# Fitting a nanobody to a cyanobacterial YcfA protein

A lone tryptophan, the only one in the target, sits in a loop at the site where this nanobody is modelled to bind. Beside it lies the end of a helix, offering both greasy side chains and open backbone. The target is a YcfA family protein from Cyanophyceae, and the binder is a nanobody (VHH) of 118 residues.

Target sequence: MGKLSKLVKYLLSRPPEARFEEISYVLEAFGYQETRVRGSHHAFENEQGEVIIIPKKGGKKVKRTYIEETIRLLDLENWQDEN

Starting nanobody: EVQLVESGGGVVQPGGSLRLSCAASGFTISDYVMYWYRQAAGIERELIATIVVVGKTRYVDSVKGRFTISRDNSENTMYLQMNSLRAEDTGLYYCARSDYGPSGPKYWGQGTLVTVSS

Predicted starting complex, target first:
Amino acid sequence: MGKLSKLVKYLLSRPPEARFEEISYVLEAFGYQETRVRGSHHAFENEQGEVIIIPKKGGKKVKRTYIEETIRLLDLENWQDEN
Amino acid sequence: EVQLVESGGGVVQPGGSLRLSCAASGFTISDYVMYWYRQAAGIERELIATIVVVGKTRYVDSVKGRFTISRDNSENTMYLQMNSLRAEDTGLYYCARSDYGPSGPKYWGQGTLVTVSS
Repeated sequence: MGKLSKLVKYLLSRPPEARFEEISYVLEAFGYQETRVRGSHHAFENEQGEVIIIPKKGGKKVKRTYIEETIRLLDLENWQDEN
Repeated sequence: EVQLVESGGGVVQPGGSLRLSCAASGFTISDYVMYWYRQAAGIERELIATIVVVGKTRYVDSVKGRFTISRDNSENTMYLQMNSLRAEDTGLYYCARSDYGPSGPKYWGQGTLVTVSS
């Protein structure tokens, strides 16, 4: 199981929080790039200009609400690792 | 230690083709977003192609339809197939790996030179 698949499985468990770099990695894996930071709010944008805002708690963590938004945005429940 | 080594550069006539290779060590290439950049003399490095972990590819307009980024996970190597080369494609070509931040890639190869001239 590759790194992306392990992280997707972890996020689908809907933990109370995840590390910001875990969310960032998964978003980048699906073609999003961090484009803007305003305070604790990190904006990620894809090639089509779609944006998700990820608030960073305590400089390190992302709360479950935003884990769930990431799951929904990327349709992770229906994603299958092609490797 | 993360290392990236480009190869395959050379001198080619306009309209010709080259394939660049980026051999990766210290990490699994398919686990990271990977990039090709190029740098012409007197210009800042320009991102030209991206392959993301799920396999989706992206190109800047100036190379779309002519360049193809790909990877071979069994060889831990990324490629850039360059067709229909033009004089403005002349420059140093770098592969780079994402480091998960807005500051751009942290890990770079040393570059391979492509010269398009008659």

Every structure and outcome here is computed, and none is measured in an assay. Numbering runs sequentially along each chain, without an antibody scheme.

At the start, the nanobody uses all three binding loops. In CDR1, the backbone of D31 hydrogen bonds to target Y25, and V33 rests on target E28. In CDR2, V52, V53 and V54 gather around target A29, with V54 reaching the tryptophan, W79, while R58 lies against target E47. In CDR3, S98, Y100 and P102 meet target E28, Y25 and E34, respectively.

A script picks the replacements, and each mutant is built on the running best and compared with it.

## Mutant 1: Y100Q/G101T

Y100Q/G101T is evaluated for its effect on binding, and the predicted call is favorable. In CDR3, Y100 simply leans on target Y25. Q100 keeps that contact, reaches target E28, and hydrogen bonds to target S24 and the backbone of E21. G101 grazes target E28 and E34, whereas T101 has no lasting contact.

Glutamine's flexible amide plausibly suits this polar stretch of helix, though the two replacements cannot be judged separately. Both carry forward.

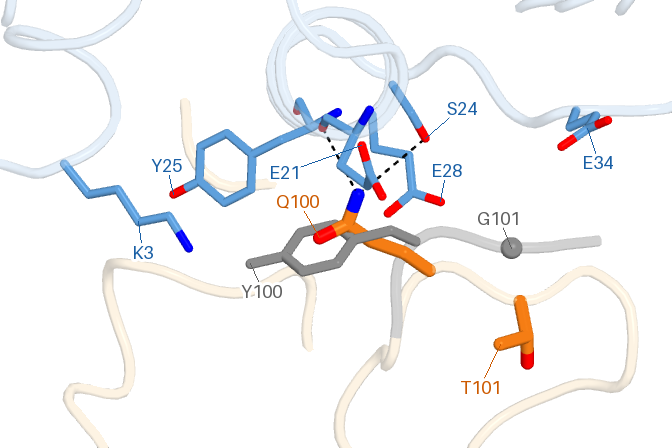
Y100Q/G101T near target E21, S24, Y25 and E28, with old side chains in gray, new ones in orange and target residues in blue. Dashes in these pictures mark polar contacts in a single prediction; some don't hold up in repeat predictions, and the text doesn't count them.

## Mutant 2: Q100Y/P102A

The Q100Y/P102A mutant's predicted affinity for the target decreases. Y100 hydrogen bonds to target K3 and, through its own backbone, to S24, but gives up glutamine's contacts with E21 and E28. A102 settles against target E34, where P102 makes no persistent contact in the running best. The new contacts apparently fail to repay the lost ones.

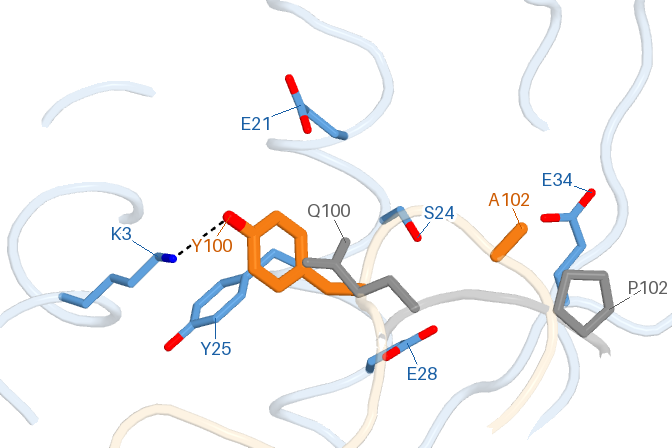
Q100Y/P102A with target K3, E21, S24, Y25, E28 and E34.

## Mutant 3: Q100Y/P102A/K106Q

After Q100Y/P102A/K106Q, the modelled affinity is lower. Glutamine's network shrinks to a hydrogen bond from the backbone of Y100 to target S24, which may account for the drop. A102 again meets target E34, while position 106, later in CDR3, has no stable contact as either lysine or glutamine.

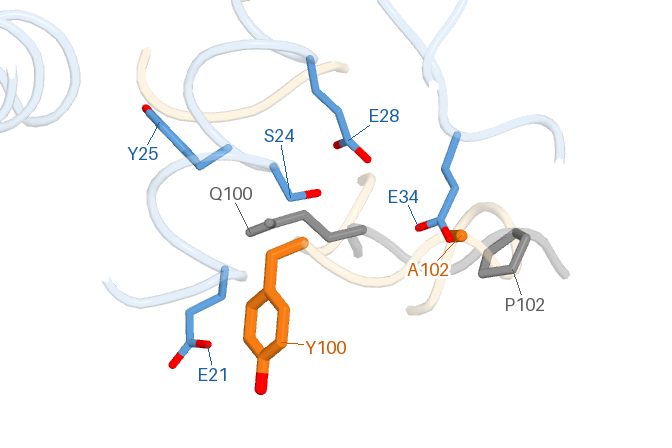
Q100Y/P102A beside target E21, S24, Y25, E28 and E34.

## Mutant 4: V54I/T101V/P102A

V54I/T101V/P102A, when placed in the running best, shifts predicted binding unfavorably. In CDR2, I54 reproduces valine's contacts with target A29, F30 and W79. In CDR3, V101 only brushes target E21 and S24, and A102 skims E28. Meanwhile, the unchanged Q100 loses its hydrogen bond to the backbone of target E21. That may be the cost: a replacement can disturb a neighbor's contacts.

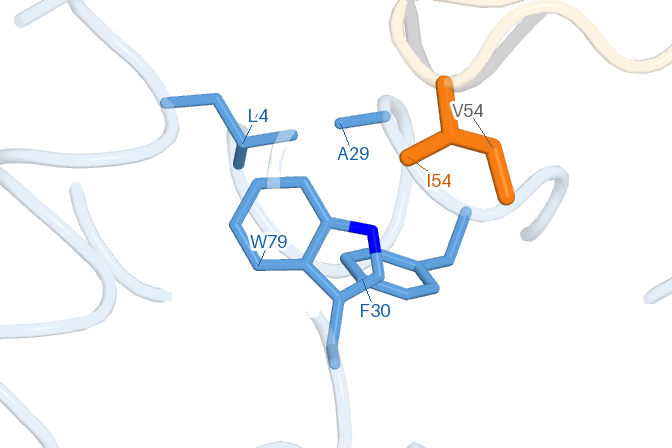
V54I among target L4, A29, F30 and W79.

## Mutant 5: Q100Y

The predicted grip of the Q100Y mutant loosens sharply. Tyrosine still lies against target Y25 and E28, but the hydrogen bonds to S24 and the E21 backbone are gone. With nothing else replaced, this suggests that those bonds matter a great deal in this version of CDR3.

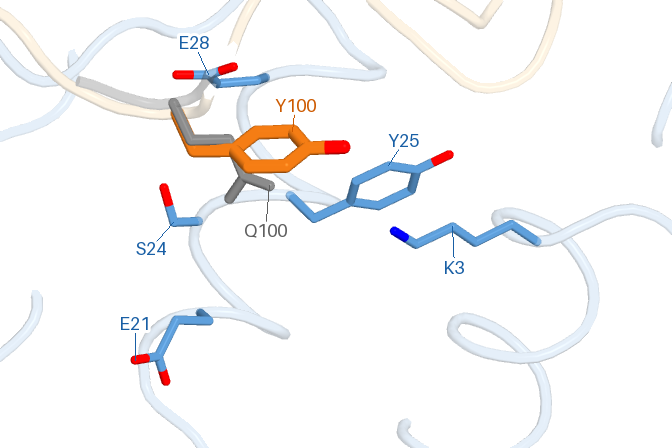
Q100Y with target K3, E21, S24, Y25 and E28.

## Mutant 6: V52T/V53P/Q100Y

For V52T/V53P/Q100Y, the computed call on binding is strongly unfavorable. In the running best, V52 covers target A29 and G31, and V53 covers L4 and A29. The mutant cannot be placed reliably on the target, so its contacts are unknown. Proline may distort CDR2, but Q100Y alone is already costly in this background.

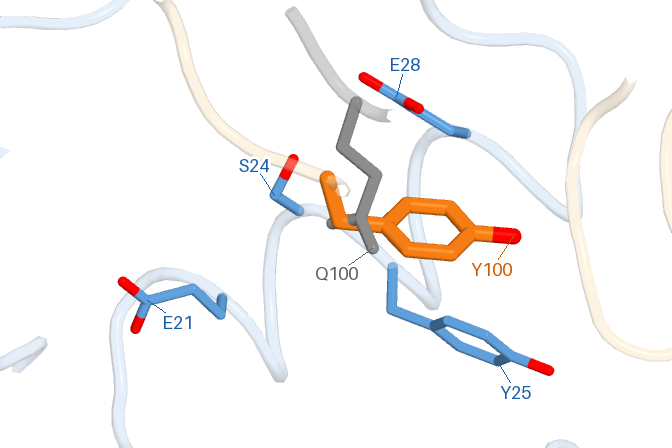
Q100Y near target E21, S24, Y25 and E28.

## Mutant 7: V52T

The V52T mutant's expected affinity decreases. Threonine is nearly valine's shape, with a hydroxyl in place of a methyl. It gains a hydrogen bond to the backbone of target A29 but loses valine's snug fit against A29 and G31. A hydroxyl must shed water to enter an interface, and here the new bond seems worth less than the nonpolar contact.

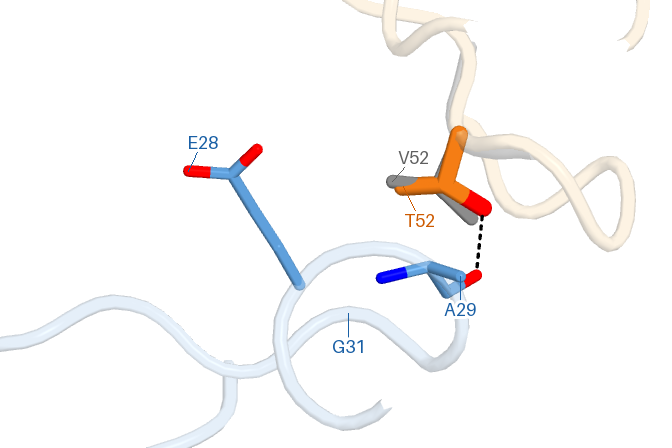
V52T beside target E28, A29 and G31.

## Mutant 8: V54D

After V54D, the predicted affinity is much lower. V54 makes a backbone-to-backbone hydrogen bond with target A29 and nestles against A29, F30 and W79. With aspartate, no dependable binding arrangement emerges. The likely reason is that a charged carboxylate is expensive to bury against this nonpolar, aromatic patch.

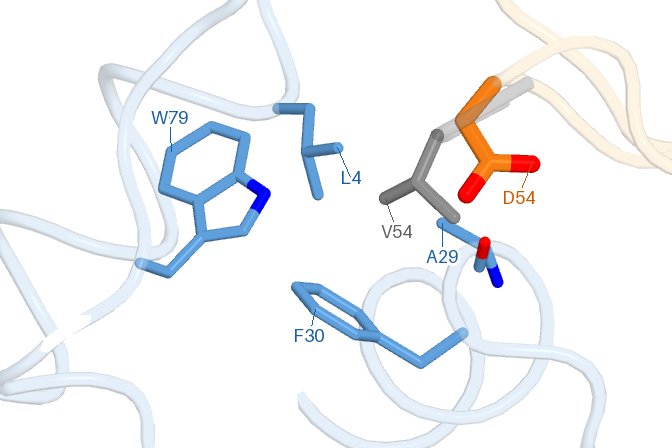
V54D with target L4, A29, F30 and W79.

## Mutant 9: V52T/Q100Y/T101S

Placed in the running best, V52T/Q100Y/T101S shifts modelled binding far in the unfavorable direction. T52 again trades its close fit for a hydrogen bond to the backbone of target A29. Y100 retains only target Y25 from glutamine's partners, and S101, like T101, has no consistent contact. Two replacements that each lose alone appear to get no rescue from the serine.

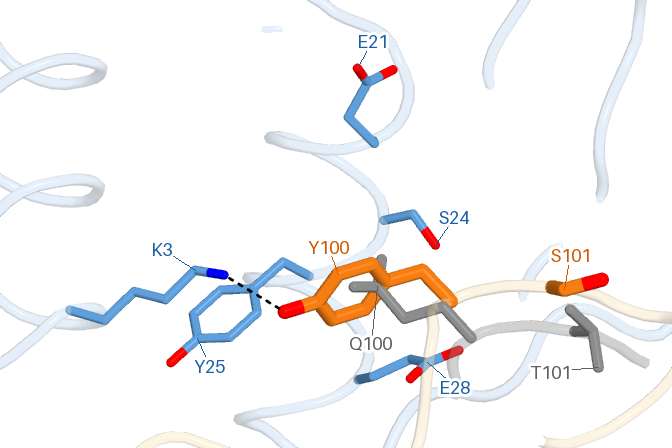
Q100Y/T101S near target K3, E21, S24, Y25 and E28.

## Mutant 10: D31Y/V52E/S98T

The computed grip of the D31Y/V52E/S98T mutant loosens greatly. All three loops change: beforehand, D31 engages target K3 and Y25, V52 sits on A29 and G31, and S98 hydrogen bonds to E28. Afterward, the complex is too uncertain to read. A charge at the nonpolar position 52 is a reasonable suspect, but it is not tested alone.

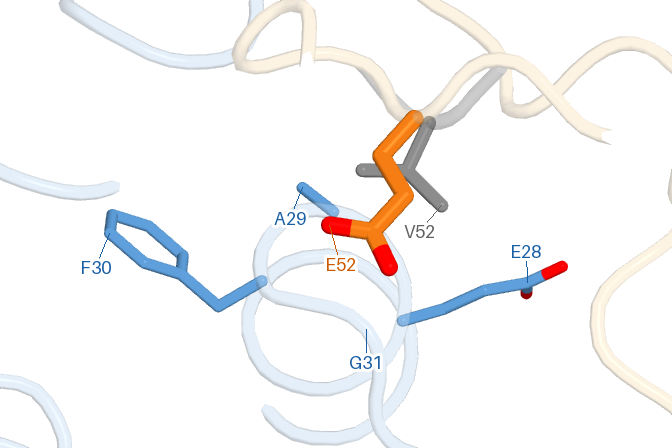
V52E with target E28, A29, F30 and G31.

## Mutant 11: Q100K

Q100K is evaluated for its effect on binding, and the prediction is strongly unfavorable. Lysine might seem a natural partner for target E21 and E28, yet the mutant finds no convincing position on the target. Glutamine can both donate and accept hydrogen bonds, whereas the longer lysine side chain only donates, so it may be unable to reproduce the links to target S24 and the E21 backbone.

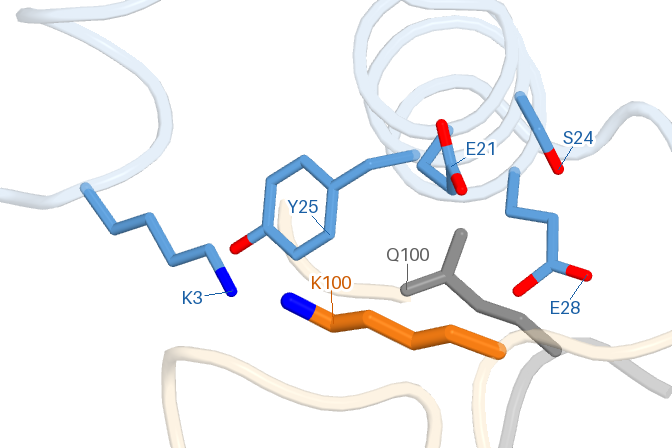
Q100K, laid onto the earlier design's pose, with target E21, S24, Y25 and E28.

## Mutant 12: Q100Y/T101V/K106Q

The Q100Y/T101V/K106Q mutant's predicted affinity increases. CDR3 changes partners. Position 100 leaves target E21, S24 and Y25, and its tyrosine lies against E28 and E34, hydrogen bonding to the latter. Unlike the idle T101, V101 presses on target E28 and Q33, and its backbone hydrogen bonds to E28. Q106 makes no lasting contact, and binder V33 loses its hold on target E28.

Tyrosine seems to pay off when the loop engages the target's strand at Q33 and E34. Valine may support that arrangement, but no replacement earns the credit alone. All three join the running best.

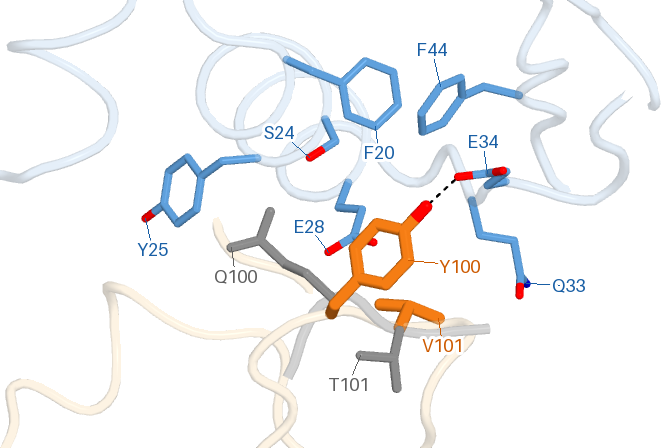
Q100Y/T101V with target S24, Y25, E28, Q33 and E34.

## Mutant 13: P102A

After P102A, the expected affinity is higher. Proline and alanine both rest on target E34, so the contacts do not explain the gain. Removing proline's ring may let this version of CDR3 settle more comfortably. The same replacement appears in losing mutants 2, 3 and 4, but with other changes and a different loop. It now carries forward.

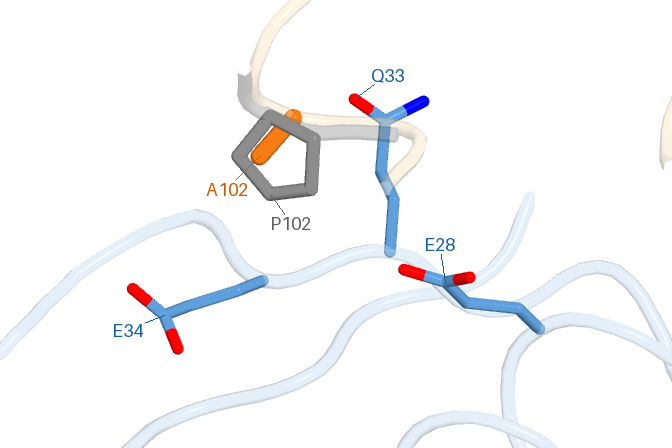
P102A beside target E28, Q33 and E34.

## Mutant 14: V53Y/D99Y/V101L

V53Y/D99Y/V101L, introduced into the running best, shifts predicted binding very unfavorably. V53 fits against target L4 and A29, V101 fits against E28 and Q33, and D99 only grazes E28. With all three enlarged, the nanobody has no trustworthy placement. Crowding at either valine's position is plausible, though unproven.

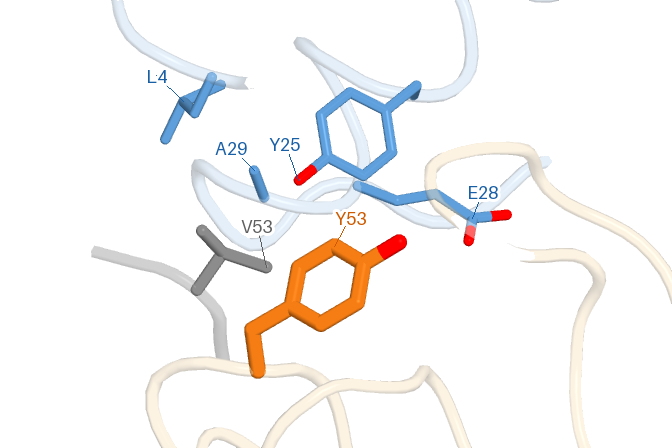
V53Y with target L4, Y25, E28 and A29.

## Mutant 15: D31M/V52Q/K56I

The modelled grip of the D31M/V52Q/K56I mutant loosens markedly. In the running best, D31 bonds to target Y25 through its backbone, V52 covers A29 and G31, and K56 in CDR2 scarcely reaches F30. The mutant's contacts cannot be assigned. The result is consistent with position 52 disfavoring polar side chains, but the other replacements may contribute.

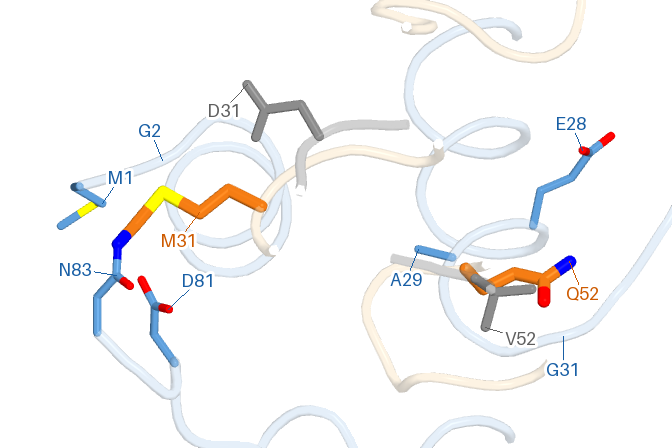
D31M/V52Q with target M1, G2, E28, A29, G31, D81 and N83.

## Mutant 16: V52Y/V54D/R58G

The predicted call on binding for V52Y/V54D/R58G is strongly unfavorable, and no reliable complex results. R58 in the running best forms a salt bridge with target E47 and a hydrogen bond to the backbone of G31, and glycine has no side chain to offer. Tyrosine adds bulk where V52 meets target A29 and G31. V54D could explain the loss by itself, so the other costs remain unknown.

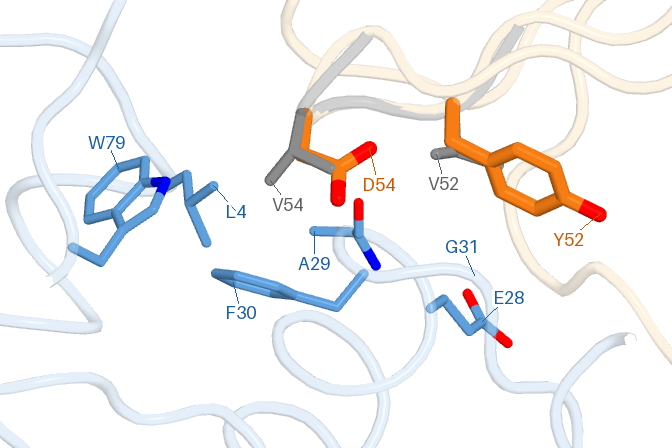
V52Y/V54D, laid onto the earlier design's pose, with target A29, F30, G31 and W79.

## Mutant 17: K56F/A102H

The K56F/A102H mutant's computed affinity decreases steeply. K56 only skims target F30, and A102 sits against E34. With rings at both positions, the nanobody's placement becomes uncertain. Histidine may be too large beside the strand, or phenylalanine may unsettle CDR2, and this pair cannot distinguish the two.

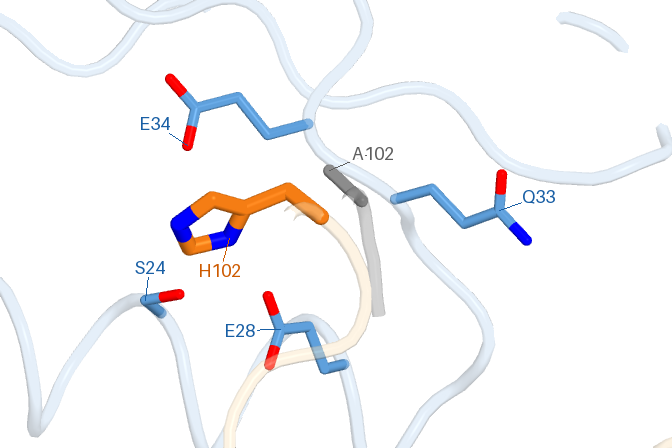
A102H near target S24, E28, Q33 and E34.

## The final design

Mutant 13 is the overall best, with a confidently modelled interface and predicted binding far better than the start. Its net changes are G101V/P102A/K106Q, since position 100 returns to tyrosine.

Final nanobody: EVQLVESGGGVVQPGGSLRLSCAASGFTISDYVMYWYRQAAGIERELIATIVVVGKTRYVDSVKGRFTISRDNSENTMYLQMNSLRAEDTGLYYCARSDYVASGPQYWGQGTLVTVSS

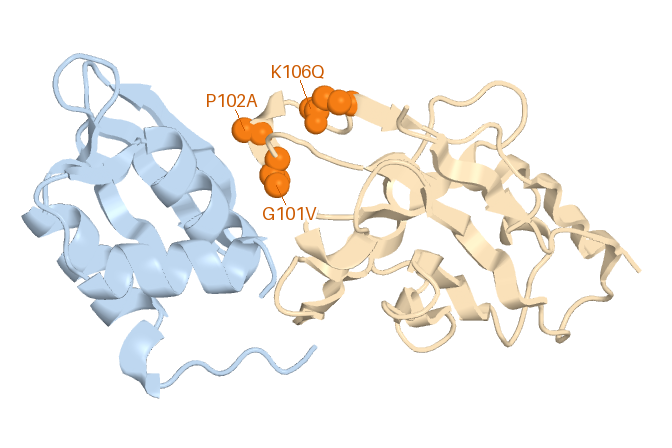
The final complex, with the target in pale blue, the binder in pale orange and side chains that differ from the start as orange spheres.

## What this target wants

In CDR2, the predictions favor compact, nonpolar side chains. Binder V52, V53 and V54 cover target L4, A29, F30, G31 and W79, with a backbone hydrogen bond from V54 to A29. Binder R58 pairs with target E47, and the backbone of D31 in CDR1 bonds to target Y25, though neither is tested alone.

In CDR3, they favor a combination: tyrosine at 100 to lie on target E28 and hydrogen bond to E34, valine at 101 against E28 and Q33, and a small alanine at 102 beside E34. Binder Q106 accompanies these without a clear role. With threonine at 101, glutamine is preferred at 100, so these positions are best judged together.

The clearest things to avoid are aspartate at 54, threonine at 52 and, in the loop where it is tested, lysine at 100. Bulkier side chains at 52, 53, 101 and 102 also fare poorly in the predictions, although that evidence comes only from combined replacements.